Engineer: The target is a group 1 truncated hemoglobin from Pseudomonas, and the binder is a 70-residue minibinder.

Target sequence: MGRSLWLILAFSLSLLVGCAQQPSKDDSIYQDLGQRAGIQKIVEGMLLRVAKDDRIYKYFAKVDIVRVRDKLVEKFCADAGGPCTYTGDSLAEAHKGMHLSRSDFNALVENLIESMNEQHIPVTTQNRFIARLAPQRGEVIEK

Starting binder: DEEYEERMRAIRRSMRELEEELEEVEEELEETGGDGEEAEELRERIRRIERRMRVLVRKSIVLQIDHADQ

In silico complex, binder last:
Amino acid sequence: MGRSLWLILAFSLSLLVGCAQQPSKDDSIYQDLGQRAGIQKIVEGMLLRVAKDDRIYKYFAKVDIVRVRDKLVEKFCADAGGPCTYTGDSLAEAHKGMHLSRSDFNALVENLIESMNEQHIPVTTQNRFIARLAPQRGEVIEK
Amino acid sequence: DEEYEERMRAIRRSMRELEEELEEVEEELEETGGDGEEAEELRERIRRIERRMRVLVRKSIVLQIDHADQ
Repeated sequence: MGRSLWLILAFSLSLLVGCAQQPSKDDSIYQDLGQRAGIQKIVEGMLLRVAKDDRIYKYFAKVDIVRVRDKLVEKFCADAGGPCTYTGDSLAEAHKGMHLSRSDFNALVENLIESMNEQHIPVTTQNRFIARLAPQRGEVIEK
Repeated sequence: DEEYEERMRAIRRSMRELEEELEEVEEELEETGGDGEEAEELRERIRRIERRMRVLVRKSIVLQIDHADQ
């Protein structure tokens, strides 16, 4: 009786320790971007800059900007390691038929960088975040 | 609300008017053969139309964000 209870308690304690080790380090970009609220300021700043960018403003002329903002906040939060779930279409499906060029994508990234500069995000944090986005480039270009 | 919807309709109407003007000016530019003083005046007019369209896109973005945050 008592030996079996000790084994059950020891097993349960191991599970608790395992759970406690996982979340904090994976969300450091999310914290450094200023959590969800900071990410929303970055996304809103990016969209305001895009509206003045002759290269790409046309892609945003007839879209639901609030939906775009909210989906970008979810996406960036999740990519930064935050406690968010992206609920939009796949990047490939969301950009289907737009035919974005490599230079269009570069213009989007430039506007994101300038928005992060306005929010005083350290360059090291910006580079870490952009590195999380870079592998997804192929899901956006020439769709 | 009713004020928001009226403002959005006004922006969409102004955008359509600029798109129609842009198409007309682009047709005139093509008829000139793309060369000379007349063509340059039409290109300058195109640039003015495009600047006005960018202002409307910015107003639309600001208005939508402000409304959603209420």

What does the site look like?

Analyst: It is mostly helical. The target's Leu47, Leu48, Ala51, Tyr57, Phe60, Ala61, Ile65 and Val66 offer nonpolar surface, alongside polar Gln40, Glu44, Lys52 and Arg69 and the loop residues Asp53, Asp54 and Lys62. Every structure and binding outcome here is computed, not measured. Substitutions are in the binder, and each mutant is compared with the baseline, the best design so far.

Engineer: Is Gln64Tyr, in the binder's second helix, likely to strengthen binding?

Analyst: No, it probably weakens it. An aromatic ring replaces a flexible amide, but neither the starting design nor the mutant has a reliable pose, so contacts cannot explain the loss.

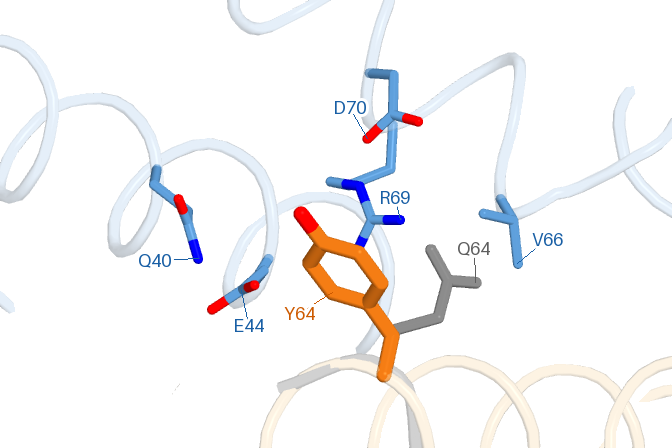
Gln64Tyr near target Glu44, Val66 and Arg69, with the old binder overlaid on the new pose; the old side chain is gray, the new one orange and target residues blue. These views use one predicted model apiece and draw its polar contacts as dashes; the discussion ignores those that don't recur across predictions.

Engineer: Would Gln64Ser likely compromise the binder's hold on the target?

Analyst: Yes, it likely would. Serine is smaller and still polar, but the binder's placement remains uncertain.

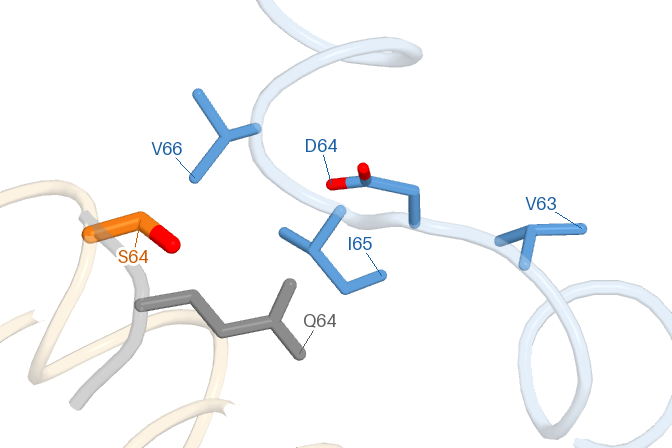
Gln64Ser with target Asp64, Ile65 and Val66.

Engineer: What is the net effect of Glu26Ile + Val57Asn + Ala68Glu?

Analyst: A predicted loss in binding. The first helix loses a charge and the second gains polar groups. With no dependable pose, I cannot single out a cause.

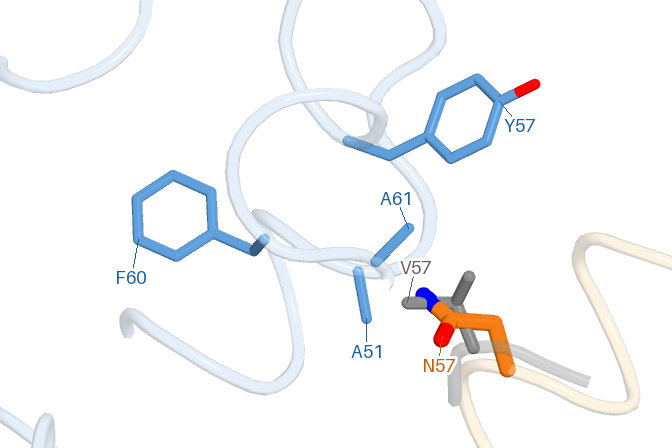
Val57Asn with target Ala51, Tyr57, Phe60 and Ala61.

Engineer: Identify the impact of Val57Asp on binding strength.

Analyst: Predicted strength decreases. Aspartate is costly to bury and a poor helix former, though there are no trustworthy contacts to support either explanation.

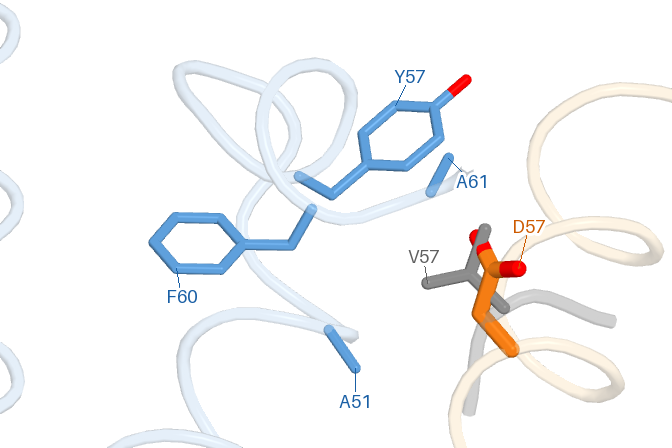
Val57Asp with target Ala51, Tyr57, Phe60 and Ala61.

Engineer: Is Ala68Tyr likely to improve binding?

Analyst: No, it probably weakens it. A large ring replaces a methyl group near the end of the second helix, and the pose stays unresolved.

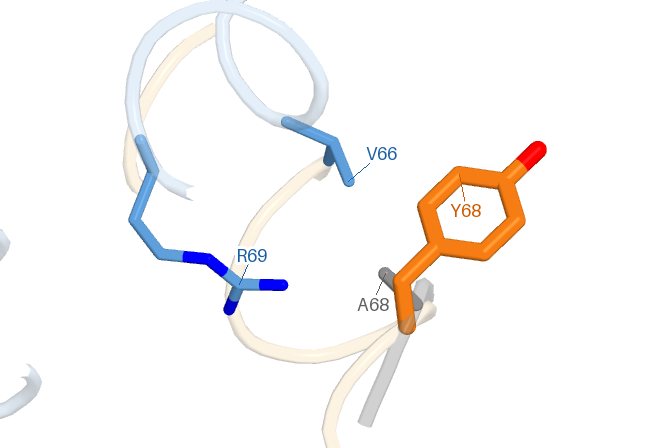
Ala68Tyr with target Val66 and Arg69.

Engineer: Would Met53Ala + Arg54Asn + Gln64Ile loosen the hold?

Analyst: Yes, probably. The second helix gives up two long side chains and an amide, but without a settled pose their effects cannot be separated.

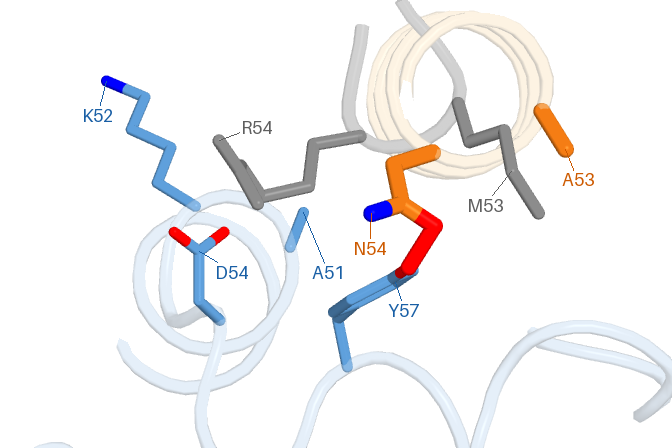
Arg54Asn and Met53Ala with target Lys52, Asp54 and Tyr57.

Engineer: What is the net effect of Gln64Trp?

Analyst: A predicted loss, again without a reliable pose. Neither a large ring nor a small serine improves on glutamine here, so the starting design is still the baseline.

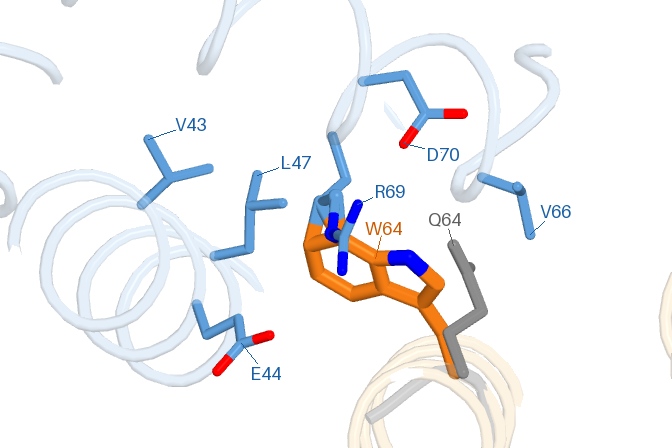
Gln64Trp near target Glu44, Leu47 and Arg69, with the old binder overlaid on the new pose.

Engineer: How does Asp69Asn affect binding strength?

Analyst: Predicted strength increases, and the binder now has a well-defined pose. Its Asn69, at the end of the second helix, hydrogen-bonds to the target's Glu44 and Arg69. Aspartate would probably be repelled by Glu44, whereas a neutral amide can donate to the acid and accept from the arginine. This mutant becomes the baseline.

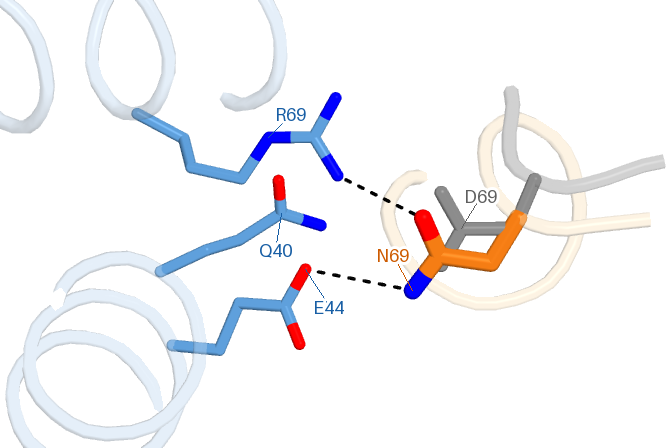
Asp69Asn with target Gln40, Glu44 and Arg69.

Engineer: Is Glu19Arg + Arg54Tyr + Asn69Ser likely to strengthen binding?

Analyst: No, it probably weakens it, and the pose becomes uncertain. In the baseline, Glu19 of the first helix forms a salt bridge with the target's Lys62, Arg54 forms one with the target's Asp54, and Asn69 supplies its hydrogen bonds. Reversing a charge, removing another and shortening the amide to serine could each contribute.

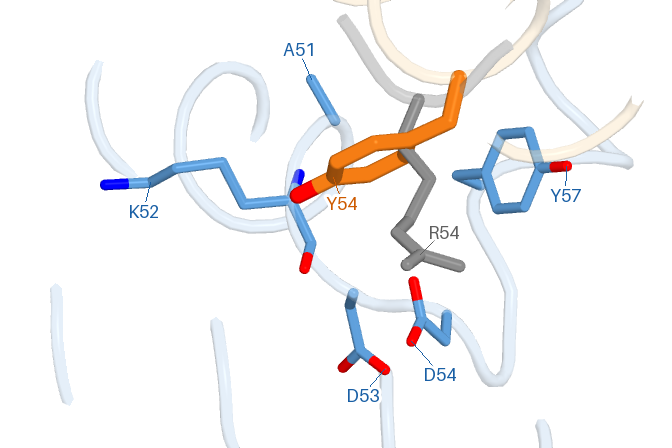
Arg54Tyr with target Lys52, Asp53, Asp54 and Tyr57.

Engineer: Would Met53Arg compromise the hold?

Analyst: Unlikely; it probably stays about the same. In the second helix, Met53 only grazes the target's Tyr57. Arginine rests against that ring, and the binder's Glu50 gains a hydrogen bond to it. The added contacts bring no clear predicted benefit, so Met53 stays.

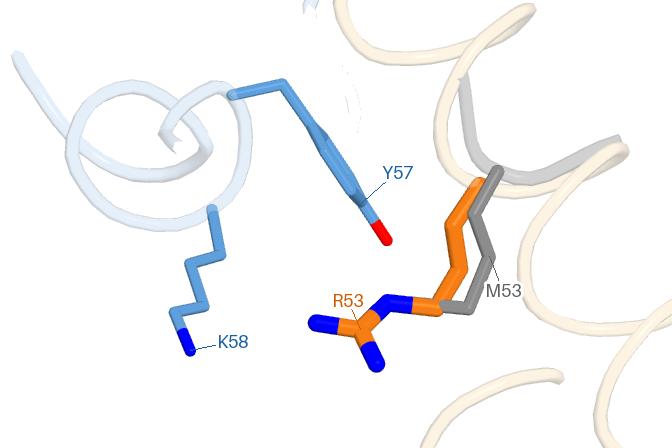
Met53Arg with target Tyr57 and Lys58.

Engineer: What is the net effect of Ala68Leu?

Analyst: A predicted loss, with no reliable pose left. The binder's Ala68 sits against the target's Val66. Since tyrosine also fares worse here, there may be room for only a small side chain.

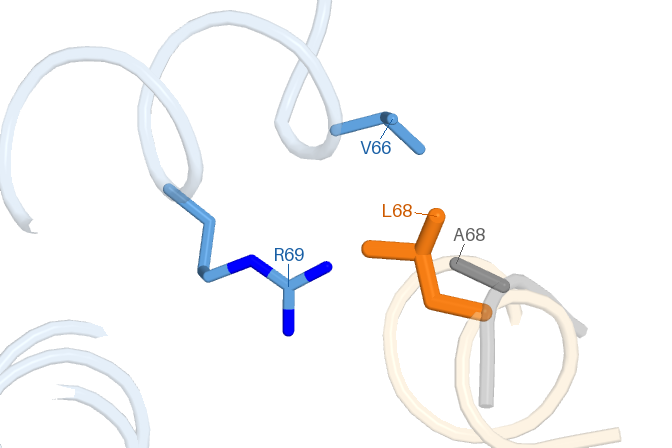
Ala68Leu with target Val66 and Arg69.

Engineer: Identify the impact of Ile61Leu.

Analyst: Predicted binding strength decreases, and the placement becomes doubtful. Ile61, in the second helix, nestles against the target's Leu47, Leu48, Ala51 and Ile65. Leucine is equally large and similarly nonpolar but branches farther out, so shape probably matters on this patch.

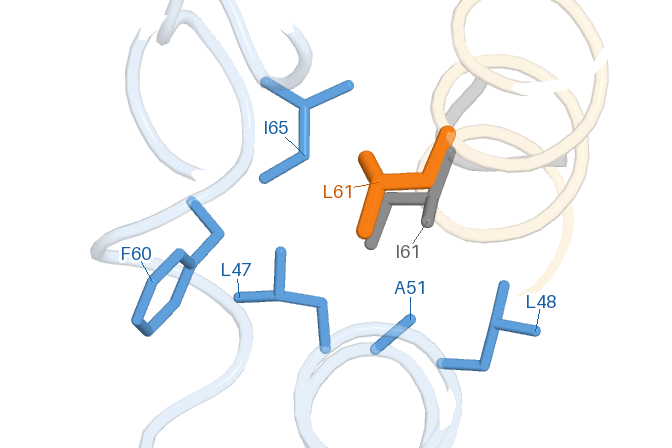
Ile61Leu with target Leu47, Leu48, Ala51 and Ile65.

Engineer: Is Arg58Phe likely to strengthen binding?

Analyst: No, it probably weakens it. The binder's Arg58 lies against the target's Ala51, while the mutant has no dependable pose. A bulky, rigid ring may fit poorly where a flexible chain can bend away.

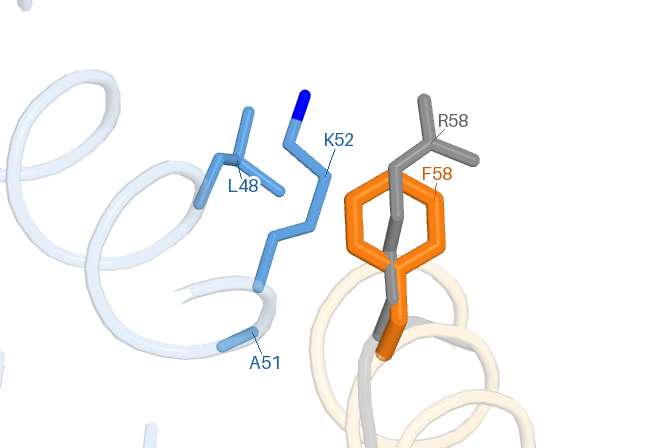
Arg58Phe with target Leu48, Ala51 and Lys52.

Engineer: Would Arg54Asn on its own compromise the hold?

Analyst: Yes, likely, and the pose turns uncertain. The binder's Arg54 packs against the target's Asp54 and Tyr57 and pairs its charge with that aspartate. Asparagine is short and neutral, so it presumably cannot do the same. The other mutants that replace this arginine also fare worse, though they carry additional substitutions.

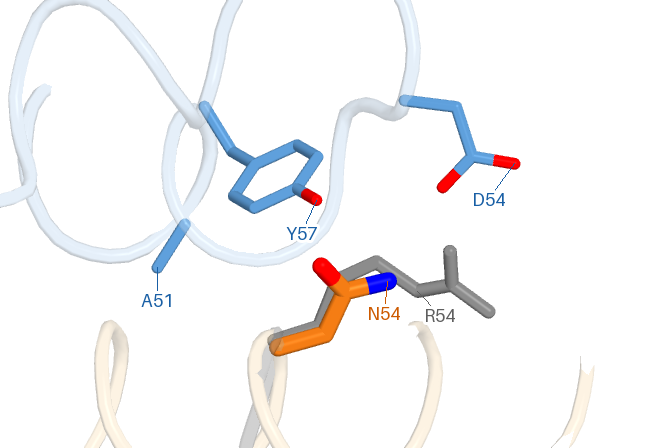
Arg54Asn near target Ala51, Asp54 and Tyr57, with the mutant overlaid on the earlier design's pose.

Engineer: What is the net effect of Glu50Ser + Ile61Met + Ile65Phe?

Analyst: A large predicted gain. All three lie in the second helix. Glu50 only brushes the target's Tyr57 and Lys58, whereas Ser50 hydrogen-bonds to its Asp54 and Tyr57. Met61 keeps the same partners as isoleucine. The binder's Ile65 touches the target's Glu44 and Ile65, and phenylalanine extends that reach to Leu47, Leu48 and Arg69.

The binder's Asn69 also gains a hydrogen bond to the target's Gln40, while its Gln64 loses one to the backbone of the target's Ile65. Fuller nonpolar packing and one less acid near the target's Asp54 could both help, but no single substitution can be credited. All three enter the baseline.

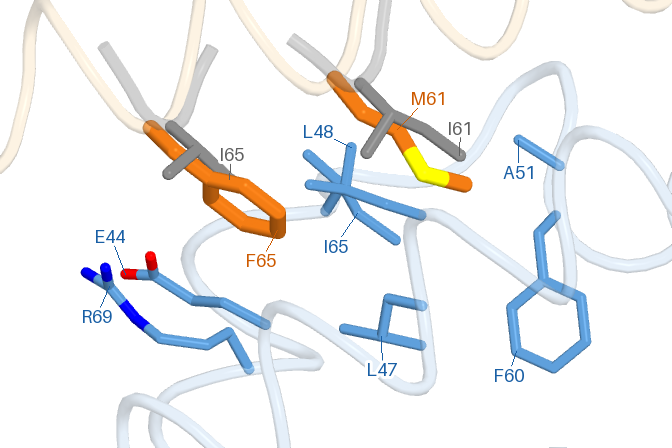
Ile61Met and Ile65Phe with target Glu44, Leu47, Leu48, Ala51, Ile65 and Arg69.

Engineer: How does Val57Leu affect binding strength?

Analyst: Predicted strength increases. The binder's Val57 contacts the target's Ala51, Tyr57 and Ala61. Leucine keeps those and reaches Phe60, and the binder's Val62 now meets the target's Leu48. A longer hydrocarbon probably fills this nonpolar spot better, which also fits the earlier losses with aspartate and the asparagine-containing mutant. Leu57 joins the baseline.

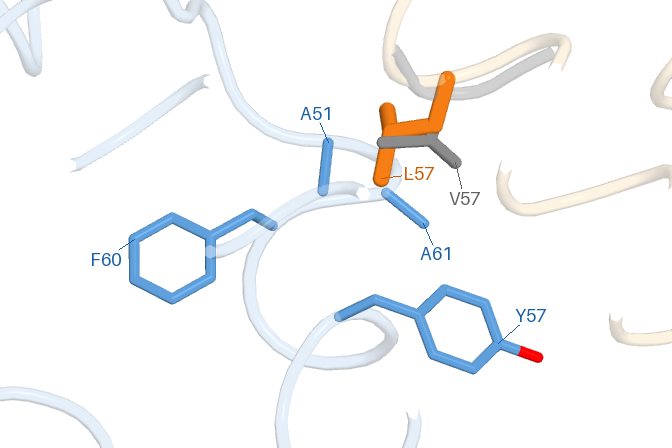
Val57Leu with target Ala51, Tyr57, Phe60 and Ala61.

Engineer: Is Tyr4Phe + Glu20Pro + Arg58Thr likely to strengthen binding?

Analyst: No, it is probably neutral. Positions 4 and 20, in the first helix, make no lasting target contact before or after. Arg58 lies against the target's Ala51 and Lys52, close to the lysine's positive charge, while threonine only skims them and Leu48.

Elsewhere, the binder's Glu26 gains a salt bridge to the target's Lys58, Ser50 rests on its Tyr57, and Arg54 hydrogen-bonds to its Lys52 backbone. Ser50 loses its bond to the target's Asp54, and Val62 leaves Leu48. These shifts may cancel, and the baseline is unchanged.

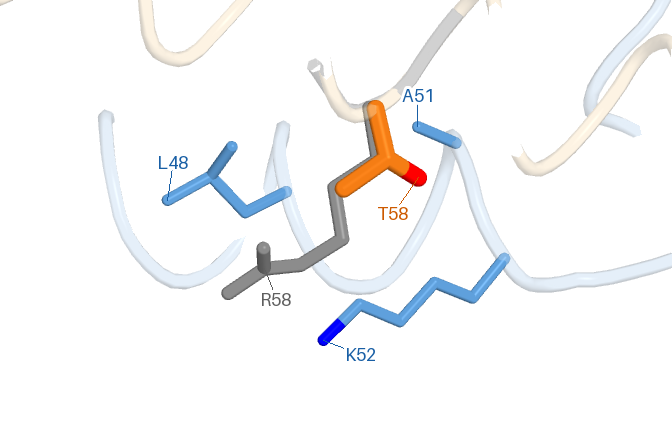
Arg58Thr with target Leu48, Ala51 and Lys52.

Engineer: Would Arg58Thr alone compromise the hold?

Analyst: Unlikely; it probably stays about the same. Threonine still touches the target's Lys52 and removes the like-charge pairing, but gives up the packing on Ala51. That may be an even trade. The position seems to tolerate a small polar residue better than phenylalanine, and Arg58 stays.

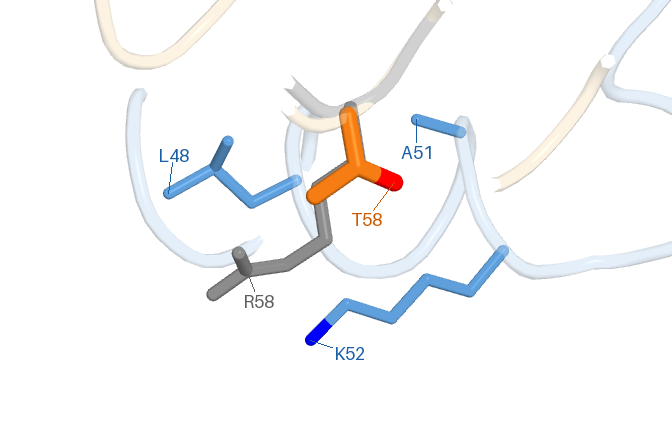
Arg58Thr alone with target Leu48, Ala51 and Lys52.

Engineer: What is the net effect of Phe65Val?

Analyst: A large predicted loss. The binder's Phe65 spans the target's Glu44, Leu47, Leu48, Ile65 and Arg69, but valine reaches only Glu44. The binder's Arg58 also loses contact with the target's Ala51, and Val62 with Leu48. This isolates position 65 and suggests that the ring anchors the surrounding stretch of helix, so it stays.

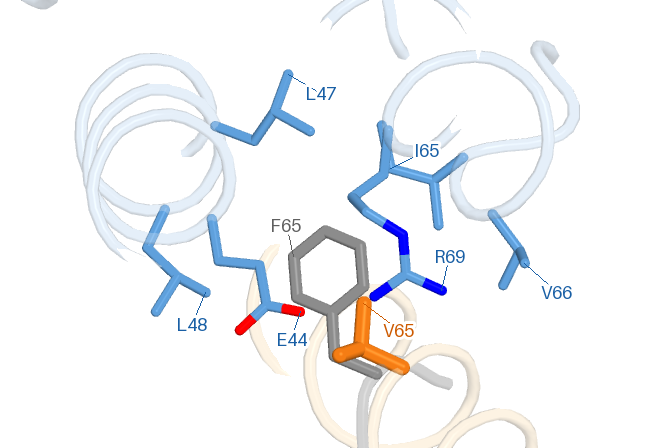
Phe65Val with target Glu44, Leu47, Leu48, Ile65 and Arg69.

Engineer: Which design is best overall?

Analyst: The one carrying Glu50Ser + Val57Leu + Ile61Met + Ile65Phe + Asp69Asn. It is predicted to bind far better than the start, with a confidently modelled interface.

Final binder: DEEYEERMRAIRRSMRELEEELEEVEEELEETGGDGEEAEELRERIRRISRRMRVLLRKSMVLQFDHANQ

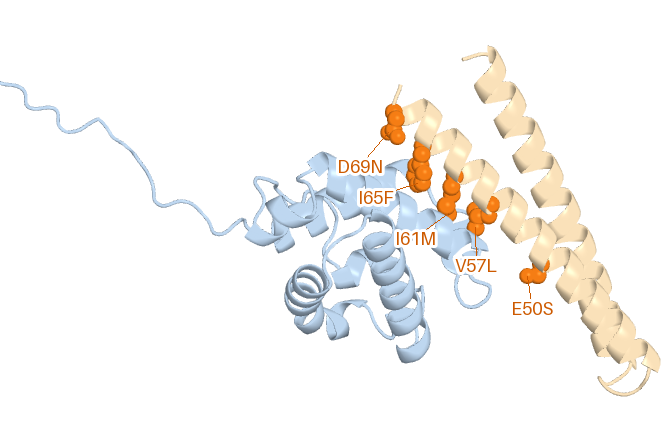
The whole final complex, with the target pale blue, the binder pale orange and side chains that differ from the start as orange spheres.

Engineer: What does this target want from a binder?

Analyst: The predictions favor a helix with a nonpolar stripe and polar partners at both ends. The binder's Phe65 and Met61 cover the target's Leu47, Leu48 and Ile65, and its Leu57 fills the spot by the target's Ala51, Tyr57 and Phe60. Binder Val62, Gln64 and a small Ala68 add packing around them.

At one end, a neutral amide at binder position 69 suits the target's Gln40, Glu44 and Arg69. At the other, the binder's Arg54 and Ser50 engage the target's Asp54 and Tyr57. Glu19, from the first helix, pairs with the target's Lys62, though its contribution is never isolated.

On the binder, the predictions argue against an acid at 57 or 69, losing the arginine at 54, leucine at 61, shrinking 65 to valine, phenylalanine at 58 and extra bulk at 68. Tyrosine, tryptophan and serine at 64 also fare worse, though only in a design with no reliable pose.